The target is a cyclin-dependent kinase from Mesangiospermae.

Target sequence: MSSPSPATTMPSNTKSWSIYGRREITSKYDIKERIGSGAYSDVYRAFRRSDGFPVALKEIHDYQSAFREIEALQTLQNCPNVVVLHEYFWREDEDAVLVLEYLRTDLASVIKEAKRGSGMSVGEIKRWIIQILLGVDACHRNSIVHRDLKPSNLLISDNGVLKLADFGQVSVDFF

Starting binder sequence: MSEEKKELMKELKKEIRKVFNLDDESEEDFESNEELLSELFEIIDDYPVDVLRILLRIIKEIADEMFGEDDE

Co-folded model of the target and the binder:
Amino acid sequence: MSSPSPATTMPSNTKSWSIYGRREITSKYDIKERIGSGAYSDVYRAFRRSDGFPVALKEIHDYQSAFREIEALQTLQNCPNVVVLHEYFWREDEDAVLVLEYLRTDLASVIKEAKRGSGMSVGEIKRWIIQILLGVDACHRNSIVHRDLKPSNLLISDNGVLKLADFGQVSVDFF
Amino acid sequence: MSEEKKELMKELKKEIRKVFNLDDESEEDFESNEELLSELFEIIDDYPVDVLRILLRIIKEIADEMFGEDDE
């Protein structure tokens, strides 16, 4: 057994579980700042190197949650009110990194901003309620129950399209 | 239908209707709102109790921002 002989020095504060150390990902994506975190996941803003396309990279450290989320998003990939999964990188028995549609804001943030300012129009609220129901209906029609819906998991595109996200707690119900 | 599901469904429809009956100074037709509400209510009639509970919580949070002050 011999010591490794690296040709390039890594920064001392780089952790062994860091997404920045995964060459299969960093070769395809320019990883920027972390934009969110949870008990078993971290979310990073990134750009695909080939064309600059913006993505969110969700690093999930819980095998069961990652498996559930990948399966749910693959099943729901044609539903307009569900976040898009572009691809994923799987490290067996450790973690997964999901390449997700990048959405700039969420309903929790929109509500918080409205509280600081002039509020939300009735028309905006009606449209969001409709889109929430359409997204949940898409899950229901596919026998999927999200289990963790809340305003912070309702992402909103620049065009005002609301999308369900964070499918790590989903289950399959028989109706 | 369970008693819990009936109660949640009634409360959810009440909260949705409350939002849709608000006037935002547009010249919107009352009959148009009722037609939209009927379509939305058909969507939720089949939902399981767990989903209804979650939806009610979310819609109440949205409605609270419209009507009142936050209890911070």
């Amino acid at each position: 057994m011999s010591s490794p002989s690296p040709a390039t020095t890594m920064p001392s504060n780089t952790k062994s579980w860091s997404i920045y150390g995964r060459r299969e990902i960093t070769s395809k994506y320019d990883i920027k700042e972390r934009i969110g975190s949870g008990a078993y996941s971290d979310v990073y803003r990134a750009f695909r190197r080939s064309d600059g396309f913006p993505v969110a990279l969700k690093e999930i450290h819980d095998y069961q949650s990652a498996f559930r989320e990948i399966e749910a998003l693959q099943t729901l990939q044609n539903c307009p009110n569900v976040v898009v999964l572009h691809e994923y990188f799987w490290r067996e028995d450790e973690d997964a990194v999901l390449v997700l549609e990048y959405l700039r804001t969420d309903l929790a943030s929109v509500i918080k901003e409205a509280k600081r300012g002039s509020g939300m129009s009735v028309g905006e609220i009606k449209r969001w309620i409709i889109q929430i129901l359409l997204g949940v209906d898409a899950c229901h029609r596919n026998s999927i129950v999200h289990r963790d819906l809340k305003p912070s998991n309702l992402l909103i595109s620049d065009n005002g399209v609301l999308k369900l996200a964070d499918f790590g707690q989903v289950s399959v119900d028989f109706f | 239908m369970s008693e819990e599901k009936k109660e949640l469904m009634k409360e959810l429809k009440k909260e949705i209707r409350k939002v849709f009956n608000l006037d935002d100074e547009s010249e919107e037709d009352f009959e148009s709102n009722e037609e939209l509400l009927s379509e939305l209510f058909e969507i939720i009639d089949d939902y399981p109790v767990d989903v209804l509970r979650i939806l009610l919580r979310i819609i109440k949070e949205i409605a609270d921002e419209m009507f009142g002050e936050d209890d911070e």

All structures here were computed, and each effect on binding was judged from a predicted interface rather than measured.

The first step mutated the binder with V51A and I62T, and predicted affinity came out behind that of the starting design, which remained the template. Both positions lay in helix 3, where V51 grazed target V136 and V145, and I62 rested against target L107 and I125. The variant could not be placed reliably on the target. A small, polar threonine probably suited that hydrophobic patch poorly, although V51A may also have contributed.

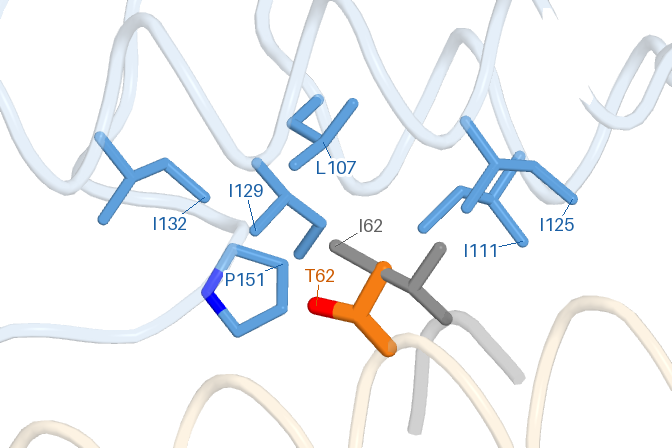
I62T beside target L107, I111 and I125, with the old side chain in gray, the new one in orange and target residues in blue. Dashes in these pictures mark polar contacts in a single prediction; only those that persist from model to model count as bonds in the text.

With I16M and E28Y, modelled binding was on par with the template, and neither was kept. Methionine at 16, in helix 1, only brushed target L133, as isoleucine had, while position 28 in helix 2 made no lasting contact as either residue. Binder Y47 gained a hydrogen bond to target D137, without evident benefit.

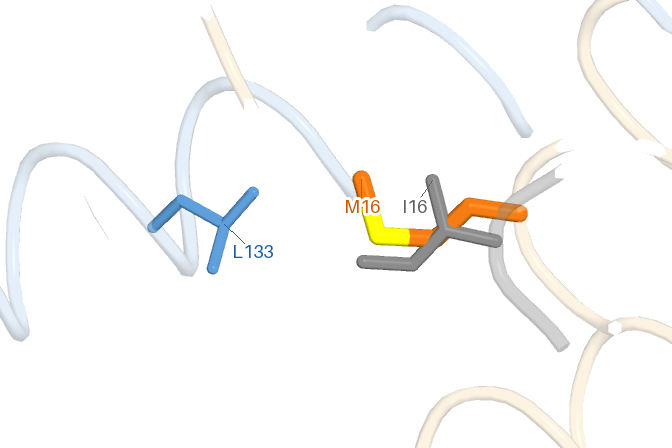
I16M beside target L133.

The L40F and Y47H variant performed worse than the template in the prediction and was dropped. L40 in helix 2 had leaned on target L133. Y47, in the following loop, had lain against target V136 and H140 and hydrogen-bonded to the backbone of D137. No dependable pose emerged. Phenylalanine may have crowded the interface, or histidine may have lacked tyrosine's reach.

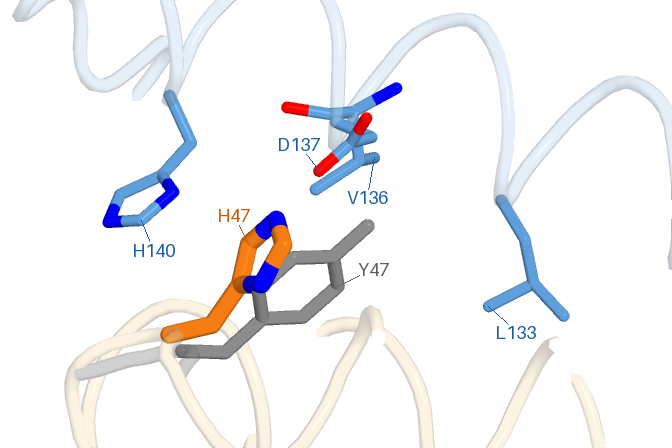
Y47H near target L133, V136, D137 and H140.

D24Q and I59K were expected to weaken binding, so the template stood. D24, in a loop, had no regular partner on the target, whereas I59 in helix 3 sat against target I129. The model found no convincing placement for the variant. The cost of burying a charged lysine against isoleucine was the likelier cause, though it was not tested alone.

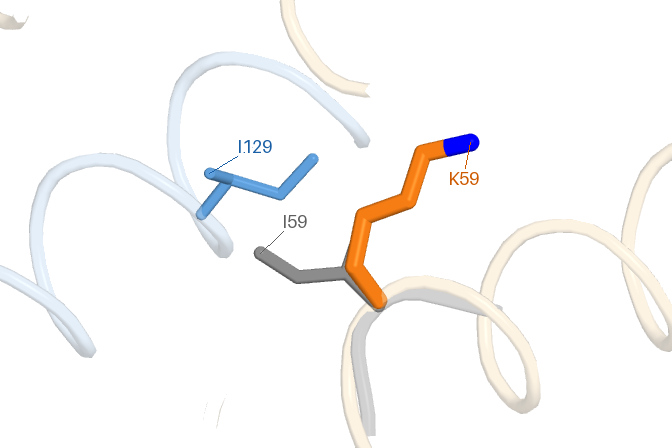
I59K beside target I129.

The computed affinity of the E39L variant fell behind the template's, and it was discarded. E39 in helix 2 had no persistent contact with the target, yet the leucine variant had no trustworthy pose. The contacts did not explain this.

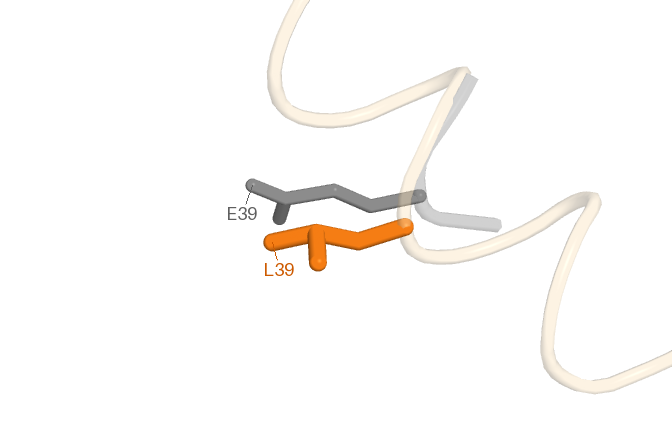
E39L, with no target residue close enough to draw.

After D24R and D50E, predicted binding matched that of the template, which was retained. Loop position 24 still had no steady partner. In helix 3, D50 had formed a salt bridge with target R147, which the longer glutamate merely skimmed, and binder Y47 gained a hydrogen bond to target D137. The salt bridge therefore seemed dispensable, or its loss was offset.

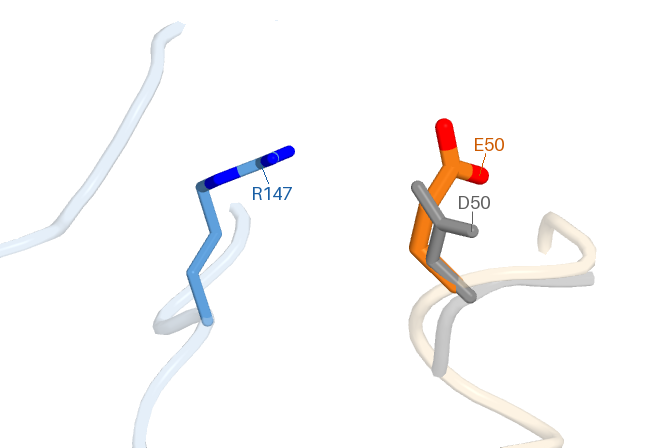
D50E beside target R147.

The E65H variant performed about as well as the template in the model and was not adopted. E65 in helix 3 had lain against target M120. Histidine lay against target K115 instead, while its backbone hydrogen-bonded to that of M120. The position apparently did not require a negative charge in this pose.

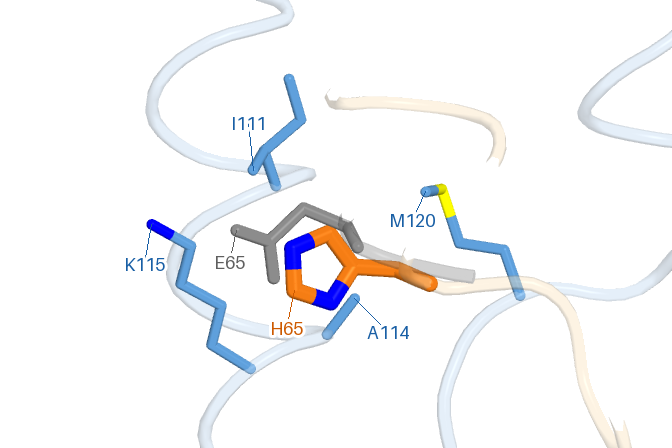
E65H among target I111, A114, K115 and M120.

S32Q and E35Q were predicted to improve binding, and this variant became the template. Neither helix 2 position held a steady contact with the target before or after, so the contacts offered no explanation. Glutamine favors helices more than serine does, and E35Q removed a charge from an acidic stretch, so the benefit may have arisen within the binder.

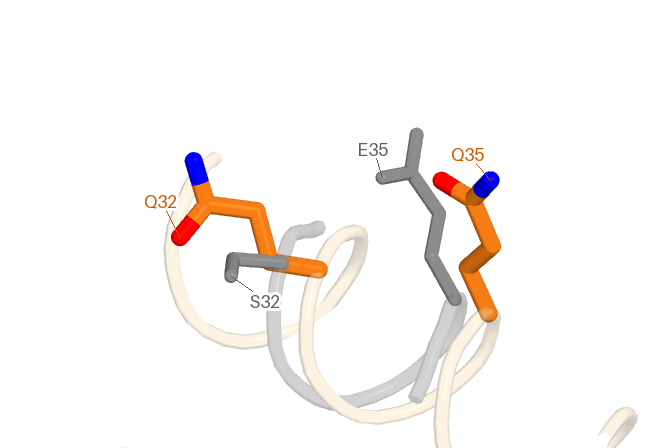
S32Q and E35Q, with no target residue close enough to draw.

The predicted affinity of the L36A variant came out far ahead, making it the new template. L36 in helix 2 had grazed target I130, whereas alanine lightly touched V122 and K126, and the binder shifted. Binder I16 settled against target I129, and binder F20 left target I130 for V122 and I125. Binder V19 lost target I129, and binder D23 lost a salt bridge with target K126. Since alanine itself touched so little, removing bulk probably allowed a better seating on this target helix.

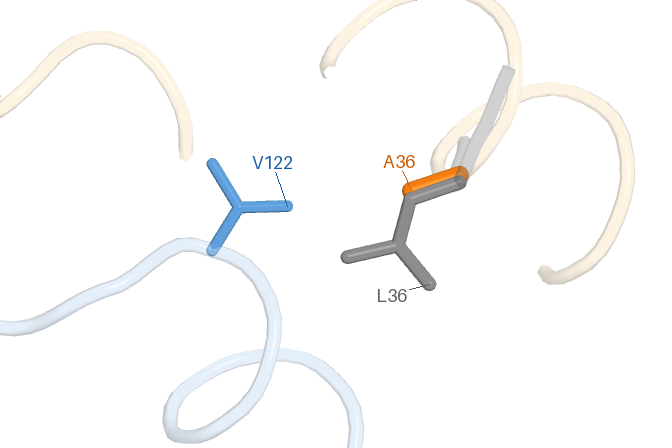
L36A near target V122, with the old binder laid onto the new pose.

Modelled binding after F20M and M66L was far worse than the template's, and the pair was rejected. F20 in helix 1 had covered target V122, I125 and K126, while methionine met K126 and I129. M66 in helix 3 had nestled against target I111 and M120, but leucine scarcely reached I111 and I125. The binder moved, gaining contacts with target L133 and L149 but losing the one between its I16 and target I129, along with the salt bridge its E39 now made with target K126. The shorter, branched leucine may have fitted poorly, although this step could not separate the mutations.

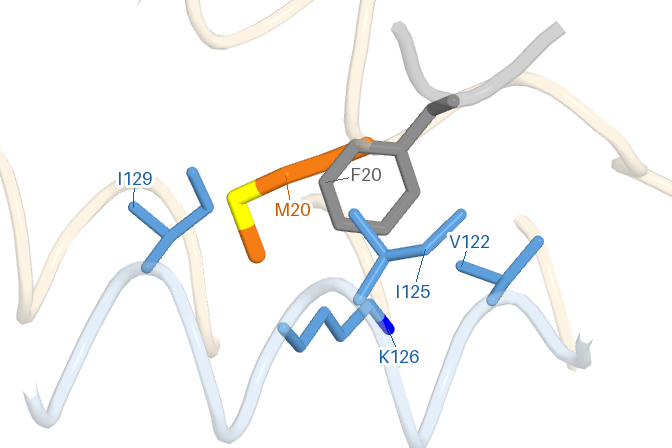
F20M among target V122, I125, K126 and I129.

E39L, tried on the current template, performed far worse in the prediction and was again discarded. Leucine could not replace the salt bridge from E39 to target K126 and found no stable contact. The pose shifted, pulling binder I16 off target I129 and binder F20 off target V122 and I125. The lost charge pair plausibly mattered, but E39L had also hurt before that bridge existed, so it was unlikely to be the whole reason.

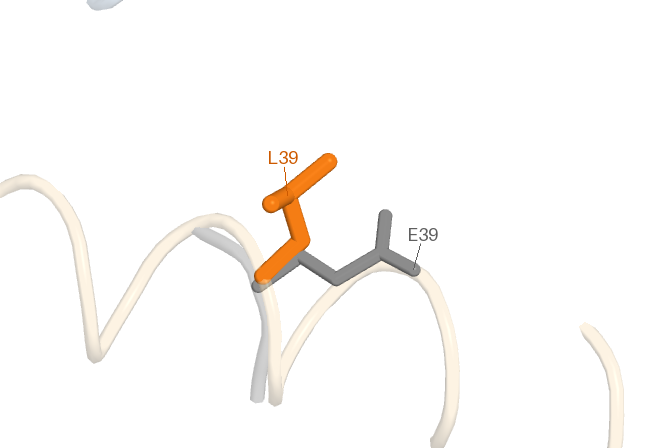
E39L with the old binder laid onto the new pose and no target residue close enough to draw.

P48L was expected to improve binding and was carried into the template. P48, in the loop before helix 3, had pressed against target H140, which leucine only brushed. Binder L40 gained contact with target K126, while binder I44 lost target L133. These exchanges did not clearly explain the gain, though replacing proline may have relaxed the loop.

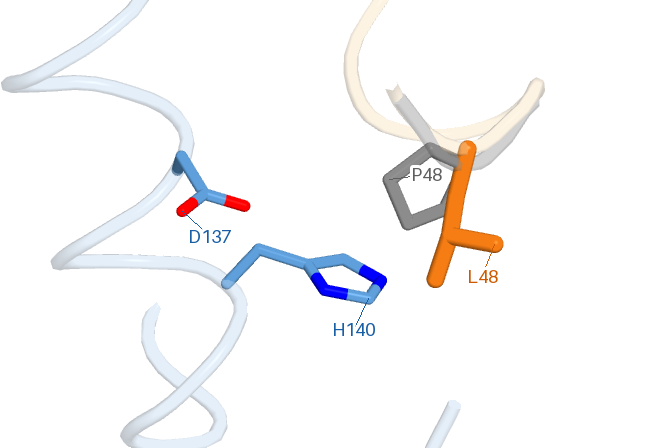
P48L near target D137 and H140.

With E65I and M66K, computed affinity came out far behind, and the template was unchanged. In helix 3, isoleucine at 65 kept glutamate's contact with target I111 and its backbone hydrogen bond to K115, but lost A108. Lysine at 66 gave up methionine's contacts with target I111 and M120, making only a backbone hydrogen bond to K115. Lost hydrophobic contact at 66 would fit both this result and the one with M66L, though neither mutation was isolated.

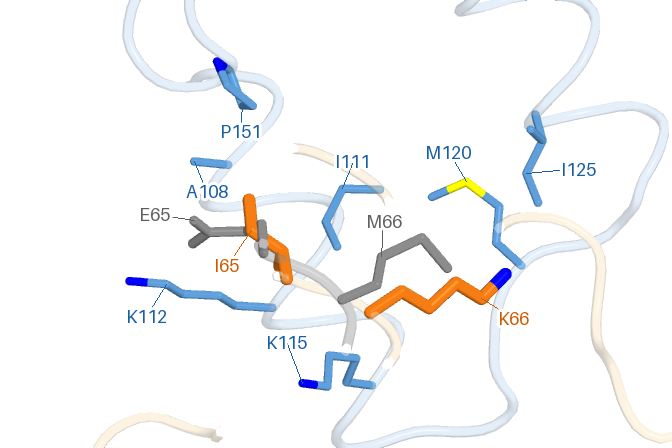
E65I and M66K near target A108, I111, K115 and M120.

Predicted binding after F20M and L37A was better than the template's, and both were kept. This time methionine preserved phenylalanine's contacts with target V122, I125 and K126. Position 37 in helix 2 had no steady partner either way. Binder I44 regained target L133, and binder M66 reached target I125. Neither mutation could take sole credit, but the tolerance of M20 cast more suspicion on M66L in the earlier pairing.

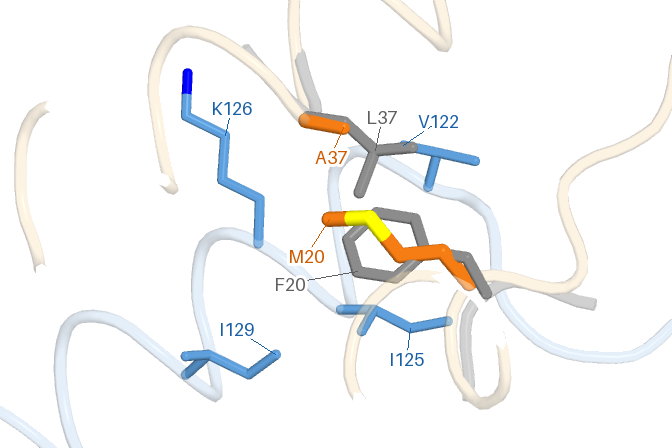
F20M and L37A, shown with target V122, I125, K126 and I129.

The N33Q variant performed on par with the template in the model and was set aside. Both amides lay against target V122 from helix 2, so the extra length seemed to add nothing.

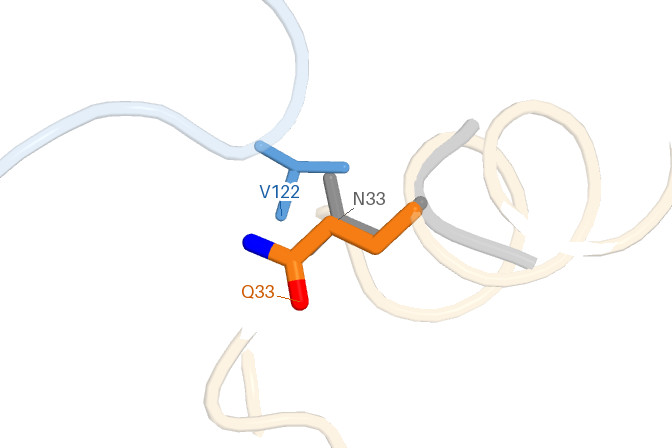
N33Q beside target V122.

D46R and Y47A were expected to weaken binding greatly and were not kept. D46 in helix 2 had no steady contact, whereas arginine formed a salt bridge with target D137 but approached the like-charged R141. The loop's Y47 had rested on target L133 and D137, and alanine just grazed H140. The binder shifted, its I16 leaving target I129 and its M20 leaving target V122 and I125. Losing tyrosine's bulk, charge repulsion or both may have outweighed the new salt bridge.

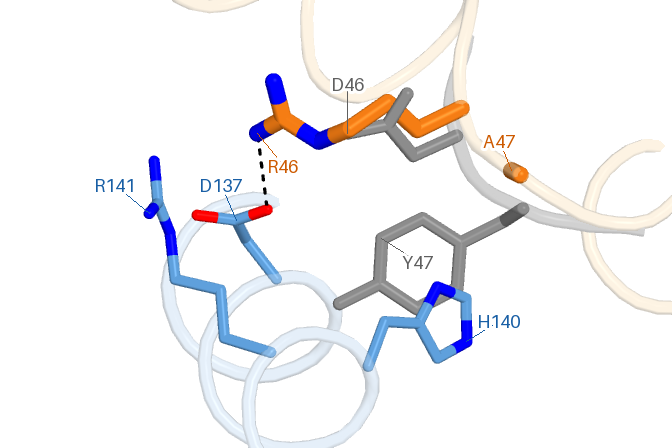
Y47A and D46R near target D137, H140 and R141, with the old binder laid onto the new pose.

The predicted affinity of the I62L variant came out far behind, and the template stayed. I62 in helix 3 had sat against target L107, and with leucine no credible pose was found. Because these residues share size and hydrophobicity, shape probably mattered. Threonine, in the first step, had offered isoleucine's branching but not its full nonpolar bulk.

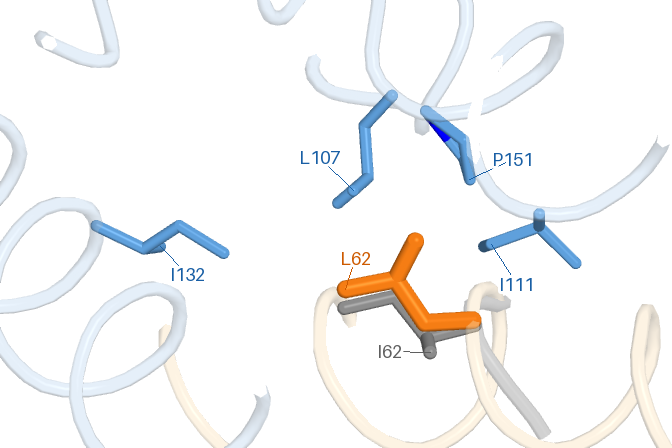
I62L near target L107, I111, I132 and P151, with the variant laid onto the earlier design's pose.

The best design overall carried F20M, S32Q, E35Q, L36A, L37A and P48L. It had a confidently modelled interface and was predicted to bind far better than the starting design.

Final sequence: MSEEKKELMKELKKEIRKVMNLDDESEEDFEQNEQAASELFEIIDDYLVDVLRILLRIIKEIADEMFGEDDE

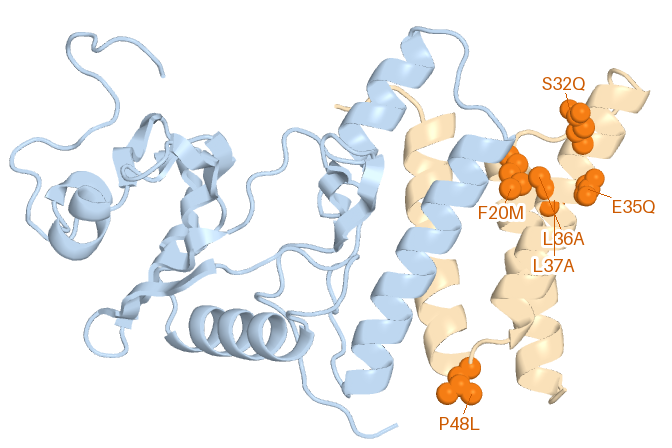
The whole final complex, with the target in pale blue, the binder in pale orange and side chains that differ from the start as orange spheres.

The predictions favored a binder that covered the target helix from V122 to H140 with mostly hydrophobic side chains. Binder M20 lay over target V122, I125 and K126. Binder I16, L40, I43, I44, L55 and I59 covered target I129, I130 and L133, and binder Y47, V51 and I54 continued toward target V136, D137 and H140. Alongside, binder I58 met target I132 and L149, binder I62 met target L107, and binder M66 met target I111 and I125.

The clearest preferences, each from a single mutation, were alanine over leucine at 36, glutamate over leucine at 39 opposite target K126, leucine over proline at 48, and isoleucine over leucine at 62. Paired mutations more tentatively supported tyrosine at 47, isoleucine at 59 and methionine at 66. Binder positions 24, 28, 33 and 50 tolerated at least one replacement without gain. The predictions argued against putting lysine on the hydrophobic face, restoring bulk at 36, or assuming that similar hydrophobic residues were interchangeable.